# Designing a minibinder against a manganese transport regulator

## The starting design and its footprint

Our starting design is a 65-residue, three-helix minibinder, modelled against the manganese transport regulator of an unclassified Paenibacillus.

Target sequence: MKLSPTMEDYLETVFLLSQEGAGARLSDIADKVGVTKASANRAVATLSSLRLVQKEHYKEIHLTPEGLAYANRIVHKHEVIKQFFMNVLLVDADIAEQDACMIEHVISSDSVRAMQQFVTNTPASNAPRSIRTNPNAD

Starting binder: PTASERRKRRIIPILIRLLTRAARRNPGNPEFVGPVARIFLRIARRVLNRSAADAAEDALAEEPQ

Co-folded model of the target and the binder:
Amino acid sequence: MKLSPTMEDYLETVFLLSQEGAGARLSDIADKVGVTKASANRAVATLSSLRLVQKEHYKEIHLTPEGLAYANRIVHKHEVIKQFFMNVLLVDADIAEQDACMIEHVISSDSVRAMQQFVTNTPASNAPRSIRTNPNAD
Amino acid sequence: PTASERRKRRIIPILIRLLTRAARRNPGNPEFVGPVARIFLRIARRVLNRSAADAAEDALAEEPQ
Repeated sequence: MKLSPTMEDYLETVFLLSQEGAGARLSDIADKVGVTKASANRAVATLSSLRLVQKEHYKEIHLTPEGLAYANRIVHKHEVIKQFFMNVLLVDADIAEQDACMIEHVISSDSVRAMQQFVTNTPASNAPRSIRTNPNAD
Repeated sequence: PTASERRKRRIIPILIRLLTRAARRNPGNPEFVGPVARIFLRIARRVLNRSAADAAEDALAEEPQ
């Protein structure tokens, strides 16, 4: 099963907001995604109908086991893409983070595996941070 | 424009910038640039081929604050 990019973003948001042991609140999901509470509610209803999230006590929204597995795959894609941009292409960390957020929802697992091979085959830069190694200096 | 169309408009320029970076990182190395370009072309194809049904469902969930 494959979620749309928008639904993946919501699922990842629930994952990030609930990592401290409590579930995510609808208002916090709406704020983090930058949408109305009504839109966040519709997205949560969709994720619930797919059994990826479920409401618990005090209207907290929690990942199901299936939702957690899916969210972990999204987070893994994010980290591989970010490391590819930073370590292989030498993109600044902030730009790499923003670009990874945009791409993680539209990239195939095959392409992520190809990126991972470049990351695995490229030693992390040990050079001191100097102006010659800053990709944003251009 | 829908959020899907905005995402397409934003992702393609990002891919072009990143491919330019790859070419500058390893100038004249087709064993690096070629495979990287293929990865980015696959991403671009997926962005351009997204179904209308997915776009319509997303629009209902994307009303900005």

Binder helices 1 and 2 cover a largely hydrophobic target surface that includes F84, F85, L89, M102, I103, V106 and F118. Helix 3 and the tail reach a more polar region around target T6, Y10 and T36. All structures and binding effects here are computed, not measured.

Every change is to the binder. Each mutant is built on, and compared with, the best design so far, which we call the current lead.

## The polar rim and helix 1

We begin with P13R, in helix 1, and R50Q, in the loop after helix 2. Neither original residue keeps up a contact with the target. Binding rises, per the model, and this mutant becomes the current lead. Q50 now rests on target P5, while binder D54 and E57 reach target S4 and M7. R13 stays clear of the target, though removing a proline may steady its helix. Either change could be responsible.

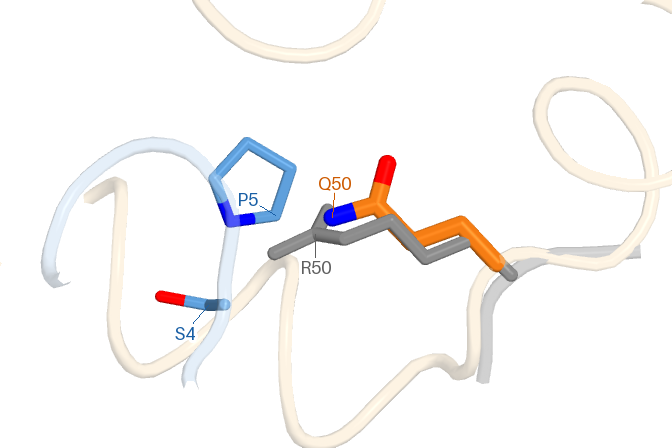
R50Q near target S4 and P5, with the old side chain gray, the new one orange and target residues blue, as in every close-up. Dashes in these pictures mark polar contacts in a single prediction; the text goes by what most predictions agree on, which may be fewer bonds.

Next come R17Q and R46K. R17, in helix 1, forms a salt bridge with target D99. R46, in helix 2, hydrogen-bonds to the backbone of target V106 and leans on S108, close to the positive K2. Assuming the binder acquires both, the complex is predicted to be less stable, so the lead stands. Q17 loses the salt bridge, K46 touches V106 without the hydrogen bond, and binder R21 loses its bond to the target L89 backbone. Any of these losses could matter.

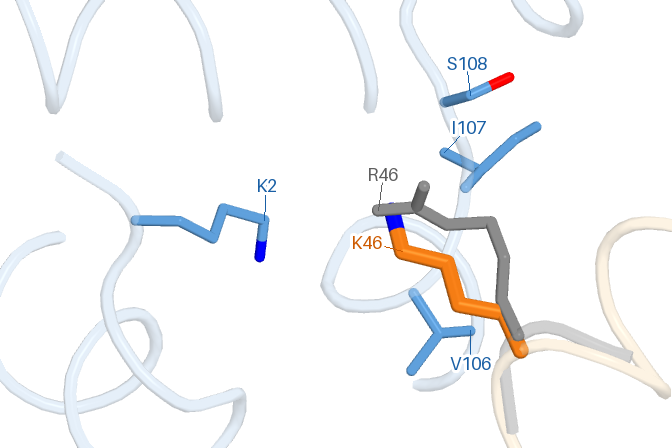
R46K beside target K2, V106, I107 and S108.

Now combine R7H, I11W and R25T in helix 1 with E63L in the tail. On the target, R7 pairs with D9 and touches P5 and M102, I11 covers M102 and V106, and R25 meets L90. E63 pairs with target R42 and makes backbone hydrogen bonds to T36 and S39. After these changes, the binder is expected to bind far more loosely, and we discard them. The model finds no reliable placement. Lost charge pairs and a crowding tryptophan are both plausible causes.

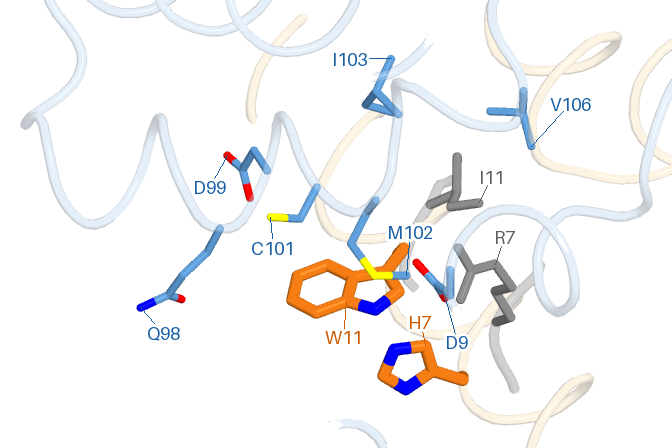
I11W and R7H overlaid on the earlier pose, near target D9, M102, I103 and V106.

R46A, made alone, removes the side chain that hydrogen-bonds to the target V106 backbone and lies against S108. Predicted binding drops, and the lead is unchanged. Alanine only grazes V106. Arginine's reach and hydrogen bonding apparently outweigh any repulsion from target K2.

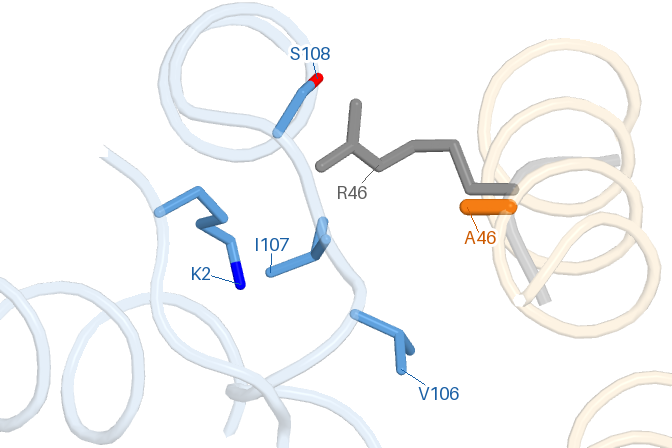
R46A with target K2, V106, I107 and S108.

## The hydrophobic face and helix 3

Consider I39R with E57D. I39, in helix 2, nestles against target A114, M115 and F118, while E57, in helix 3, touches target M7. With both changes, the complex is expected to be much less stable, and neither is kept. No dependable pose emerges. Putting a charge into a nonpolar patch seems the likelier problem, although the shorter acid at 57 is not tested separately.

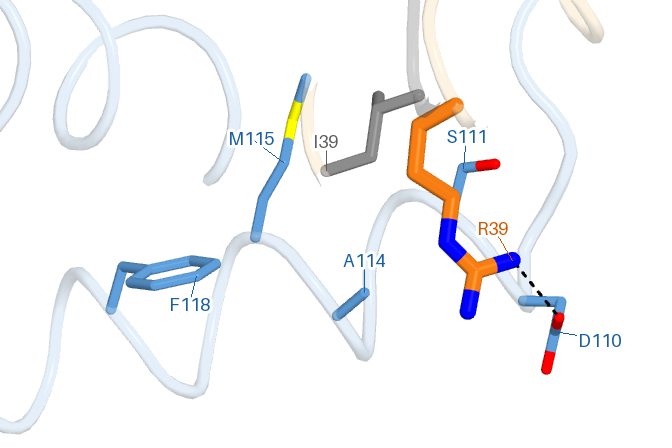
I39R among target S111, A114, M115 and F118.

The next mutant carries L15I and F40H. L15, in helix 1, contacts target I103, and F40, in helix 2, sits against target F84 and F85. The binder is predicted to bind far more loosely afterward, so we keep the current lead. Its position on the target becomes uncertain. Histidine is probably too polar for this phenylalanine cluster, and isoleucine's branching near the backbone may also disturb the fit.

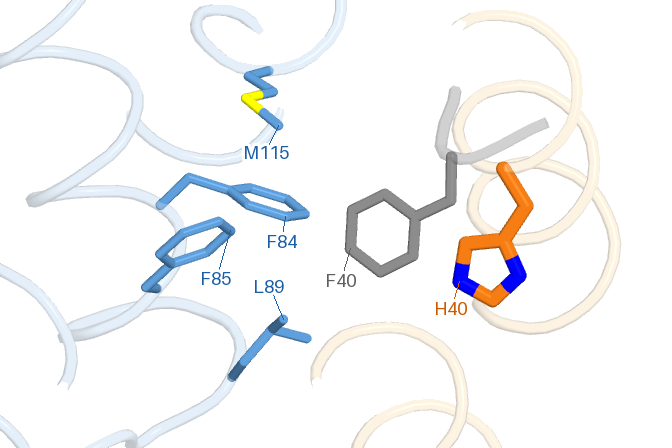
F40H overlaid on the earlier pose, beside target F84, F85, L89 and M115.

Now take R17L, E57R, A61N and P64H. R17 pairs with target D99, and E57 touches target M7. A61, in helix 3, lies on target Y10 and hydrogen-bonds to it through its own backbone, while P64, in the tail, skims target residues 34 to 36. Binding falls steeply, per the model, and the set is dropped. Without a trustworthy pose, we cannot distinguish the lost salt bridge from the charge reversal or crowding near target Y10.

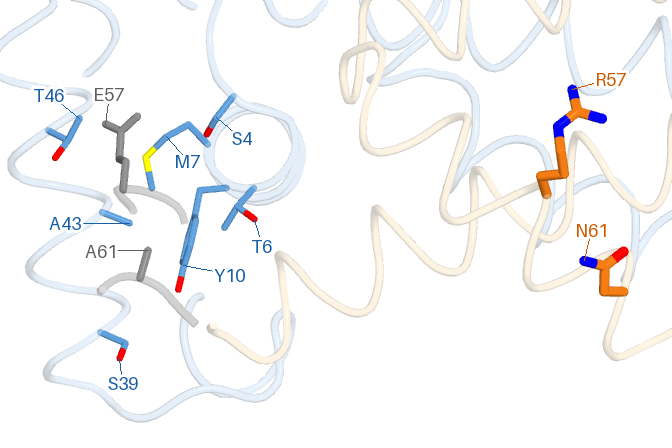
A61N and E57R overlaid on the earlier pose, near target T6, M7, Y10 and A43.

R17N again alters the partner of target D99, this time with D58H, at a helix 3 residue that hydrogen-bonds to target S4 and T6. Given these changes, the predicted complex is far less stable, and the lead stays. The model cannot settle on a binding arrangement. Each mutant lacking R17 has fared worse, which suggests that its salt bridge matters, but each also carries other changes.

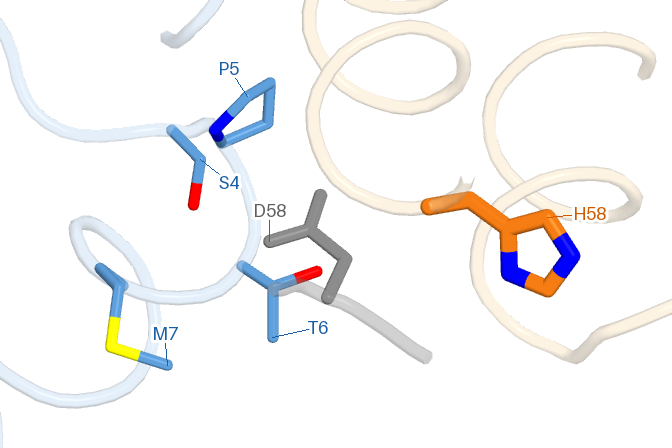
D58H overlaid on the earlier pose, by target S4, P5, T6 and M7.

P35A replaces a helix 2 proline that rests against target F118. After this change, the binder is predicted to bind tighter, and the mutant becomes the current lead. A35 still meets F118, and binder L18 loses its contact with target L89, so the contacts do not explain the gain. Alanine may simply suit the helix better, since it supplies the backbone NH that proline lacks.

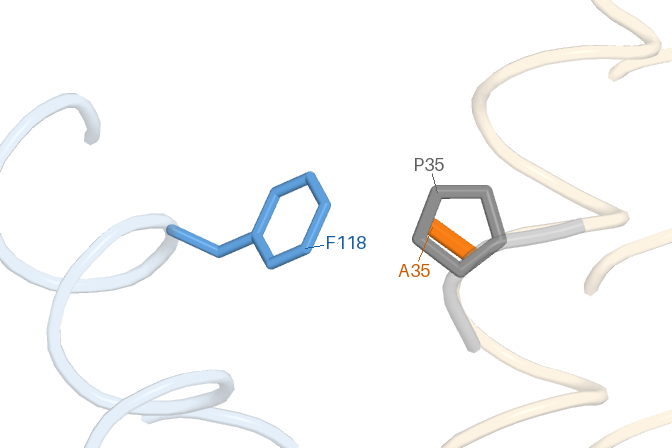
P35A against target F118.

## Along helices 1 and 2

R25K changes the helix 1 residue that lies against target L90. Modelled binding holds steady, and we retain arginine. Lysine has no lasting contact with the target, so this peripheral contact probably contributes little.

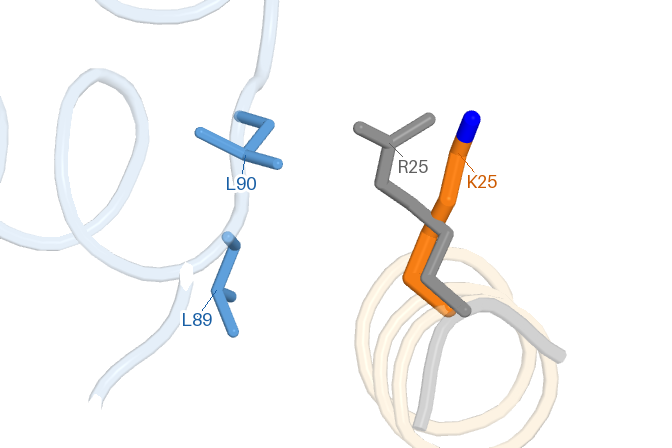
R25K near target L89 and L90.

I11Y puts an aromatic ring where isoleucine covers target M102 and V106. Assuming this change, the complex is predicted to be less stable, and I11 stays. Yet tyrosine keeps those contacts and adds a hydrogen bond to the M102 backbone, while binder L15 gains contact with target I103. The contacts alone do not account for the loss. A large ring may fit poorly here, which would also agree with the tryptophan mutant.

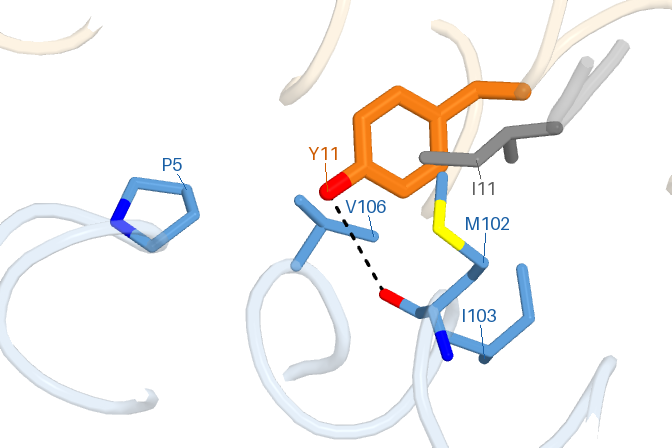
I11Y beside target P5, M102, I103 and V106.

Next we combine A3R in helix 1, R45I and V47S in helix 2, and A52P in helix 3. Of the original residues, only V47 consistently touches the target, at V106. With these changes, the binder is expected to bind tighter, making this the current lead. R3 forms a salt bridge with target D9, S47 still meets V106, and I45 and P52 stay off the target. Binder I11 gains contact with target I103, R46 lies against target V106, and the E63 backbone hydrogen-bonds to target S39. The salt bridge is an appealing explanation, but no mutant isolates it.

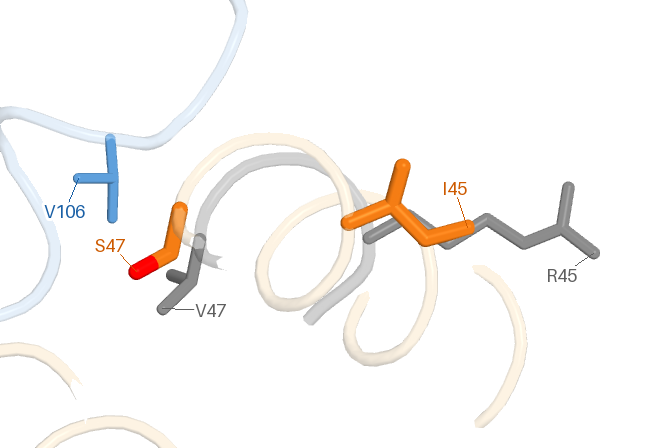
V47S and R45I, shown with target V106.

## Helix 3, the loops and the edges

L60A shortens a helix 3 residue whose backbone hydrogen-bonds to target S39. Binding is about the same, per the model, so the lead keeps leucine. The A60 backbone bonds to target S39 and R42, while binder Q65 loses a backbone bond to target G34. Because this position works through its main chain, the leucine side chain is probably dispensable.

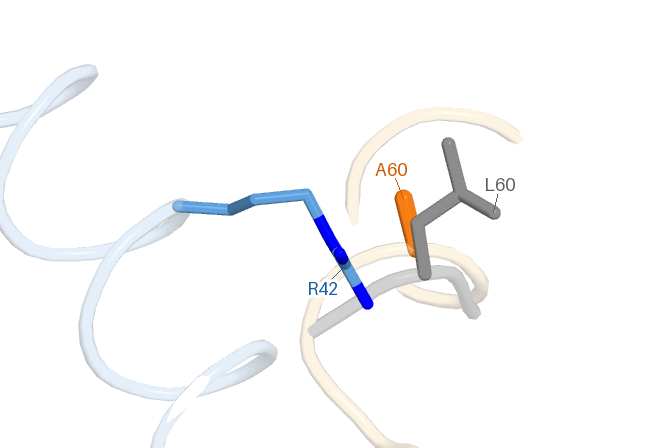
L60A near target R42.

N29D adds a negative charge in the loop between helices 1 and 2, where asparagine has no regular target partner. The complex is expected to be as stable as before, and we leave the change out. Aspartate finds no partner either, which probably explains the lack of effect.

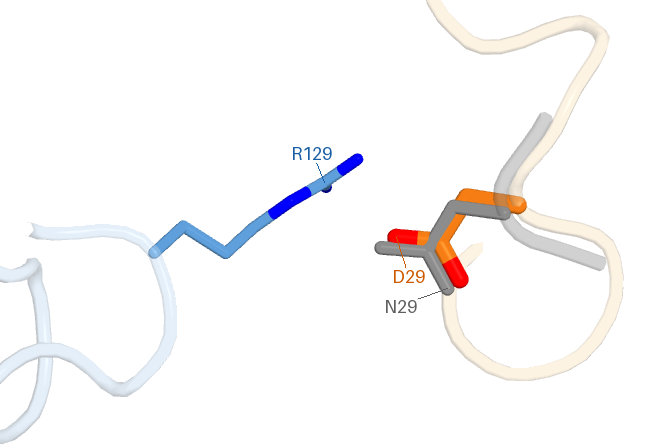
N29D, shown with target R129.

A55P places proline at a helix 3 position that does not engage the target. After it, the binder is predicted to bind as before, and the lead is unchanged. P55 makes no contact of its own, but binder D58 loses its bond to target S4 and its close fit against T6, and L60 loses its bond to target S39. These interactions seem to be individually minor.

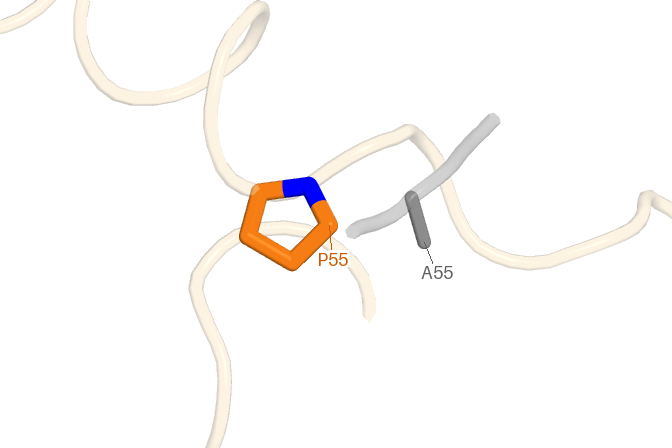
A55P, with the earlier binder overlaid on the new pose and no target residue close enough to draw.

Now consider R21Y, R46D, L60Y and P64L. R21, in helix 1, hydrogen-bonds to the backbone of target L89 and L90. R46 bonds to the target V106 backbone and lies along residues 106 to 108. The L60 backbone bonds to target S39, and P64 brushes target residues 34 to 36. Predicted binding drops, and none is carried forward.

New contacts are nonetheless plentiful. Y21 meets target L90 and V91, Y60 fits among target M7, R42, A43 and T46, and L64 settles on target V35 and T36. D46 bonds to target S108 but loses V106, and binder R7 and I11 lose contact with target M102 and I103, respectively. The R46A result makes position 46 a reasonable suspect, and its loss could mask gains elsewhere.

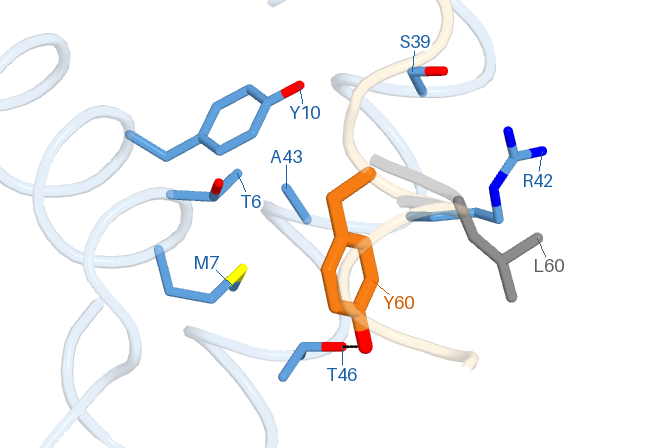
L60Y among target M7, Y10, R42, A43 and T46.

R10K alters a helix 1 residue that leans on target M102. With lysine there, the modelled complex is about as stable, so R10 remains. K10 keeps the contact, and binder E63 picks up contact with target T36. Either side chain can presumably offer the methionine a stretch of hydrocarbon.

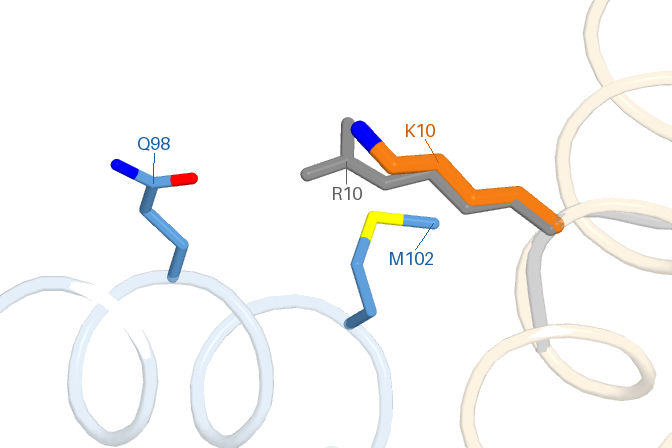
R10K beside target Q98 and M102.

R42S trims a helix 2 arginine that only skims target S111. The binder is expected to bind as before, and the lead stands. Serine lightly touches target S108 and S111, suggesting that little depends on side-chain size or charge here.

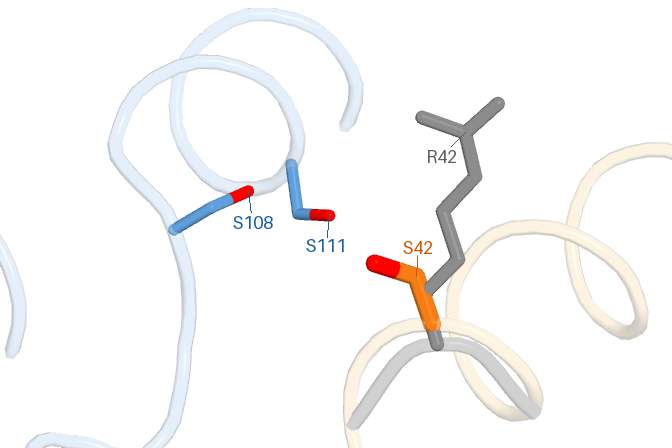
R42S near target S108 and S111.

S51P changes the loop before helix 3, where serine stays off the target. Binding holds steady, per the model, and we do not adopt it. P51 also stays clear. Binder D58 lets go of target S4 and T6, while binder E57 bonds to S4 and L60 engages target Y10 and R42. Helix 3 seems able to trade one set of contacts for another.

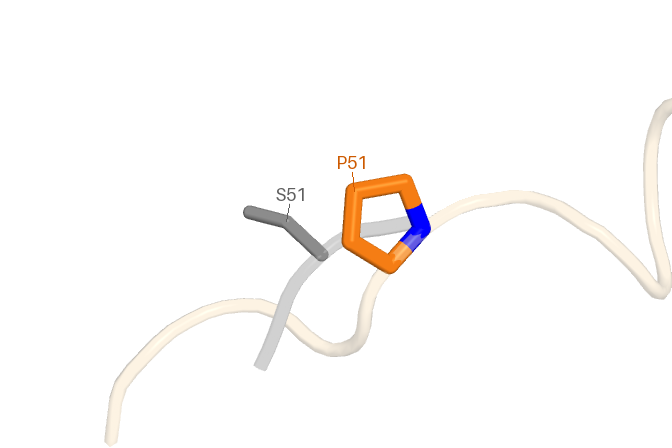
S51P, with no target residue close enough to draw.

## The complete complex

The best design carries A3R, P13R, P35A, R45I, V47S, R50Q and A52P. It is predicted to bind far better than the starting design, with a confidently modelled interface.

Final binder: PTRSERRKRRIIRILIRLLTRAARRNPGNPEFVGAVARIFLRIAIRSLNQSPADAAEDALAEEPQ

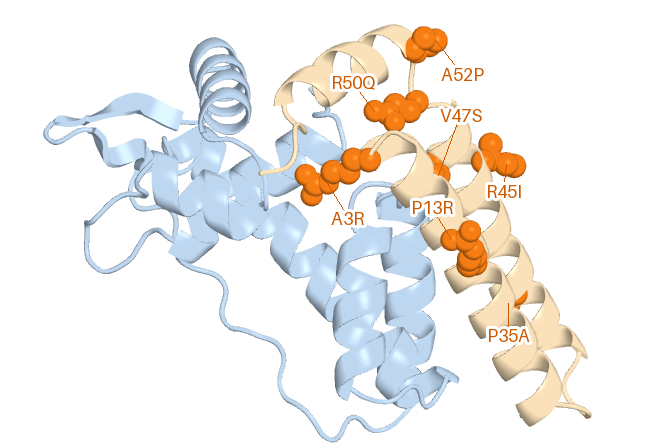
The final complex, with the target pale blue, the binder pale orange and the side chains that differ from the start as orange spheres.

## What this target wants

The predictions favor a hydrophobic center of well-fitting side chains. Binder I11 covers target M102, I103 and V106, F40 meets target F84 and F85, and I39 meets target A114 and M115. Avoid a large ring at 11, and probably charged or polar residues at 39 and 40, though those were tested only in combination. At 35, against target F118, alanine is preferred to proline.

Around that center, the predictions favor arginines with specific partners. The clearest is R46, at the target V106 backbone, where every replacement appears in a poorer mutant. R17 opposite target D99, and R3 and R7 opposite target D9, also look worth keeping, on evidence from combined changes.

Binder positions 10, 25, 29, 42, 51, 55 and 60 each tolerate the single change tried, and helix 3 can shift its contacts at little predicted cost. Avoid choosing a change just because it adds contacts, since the predictions favor preserving the central fit and its flanking arginines.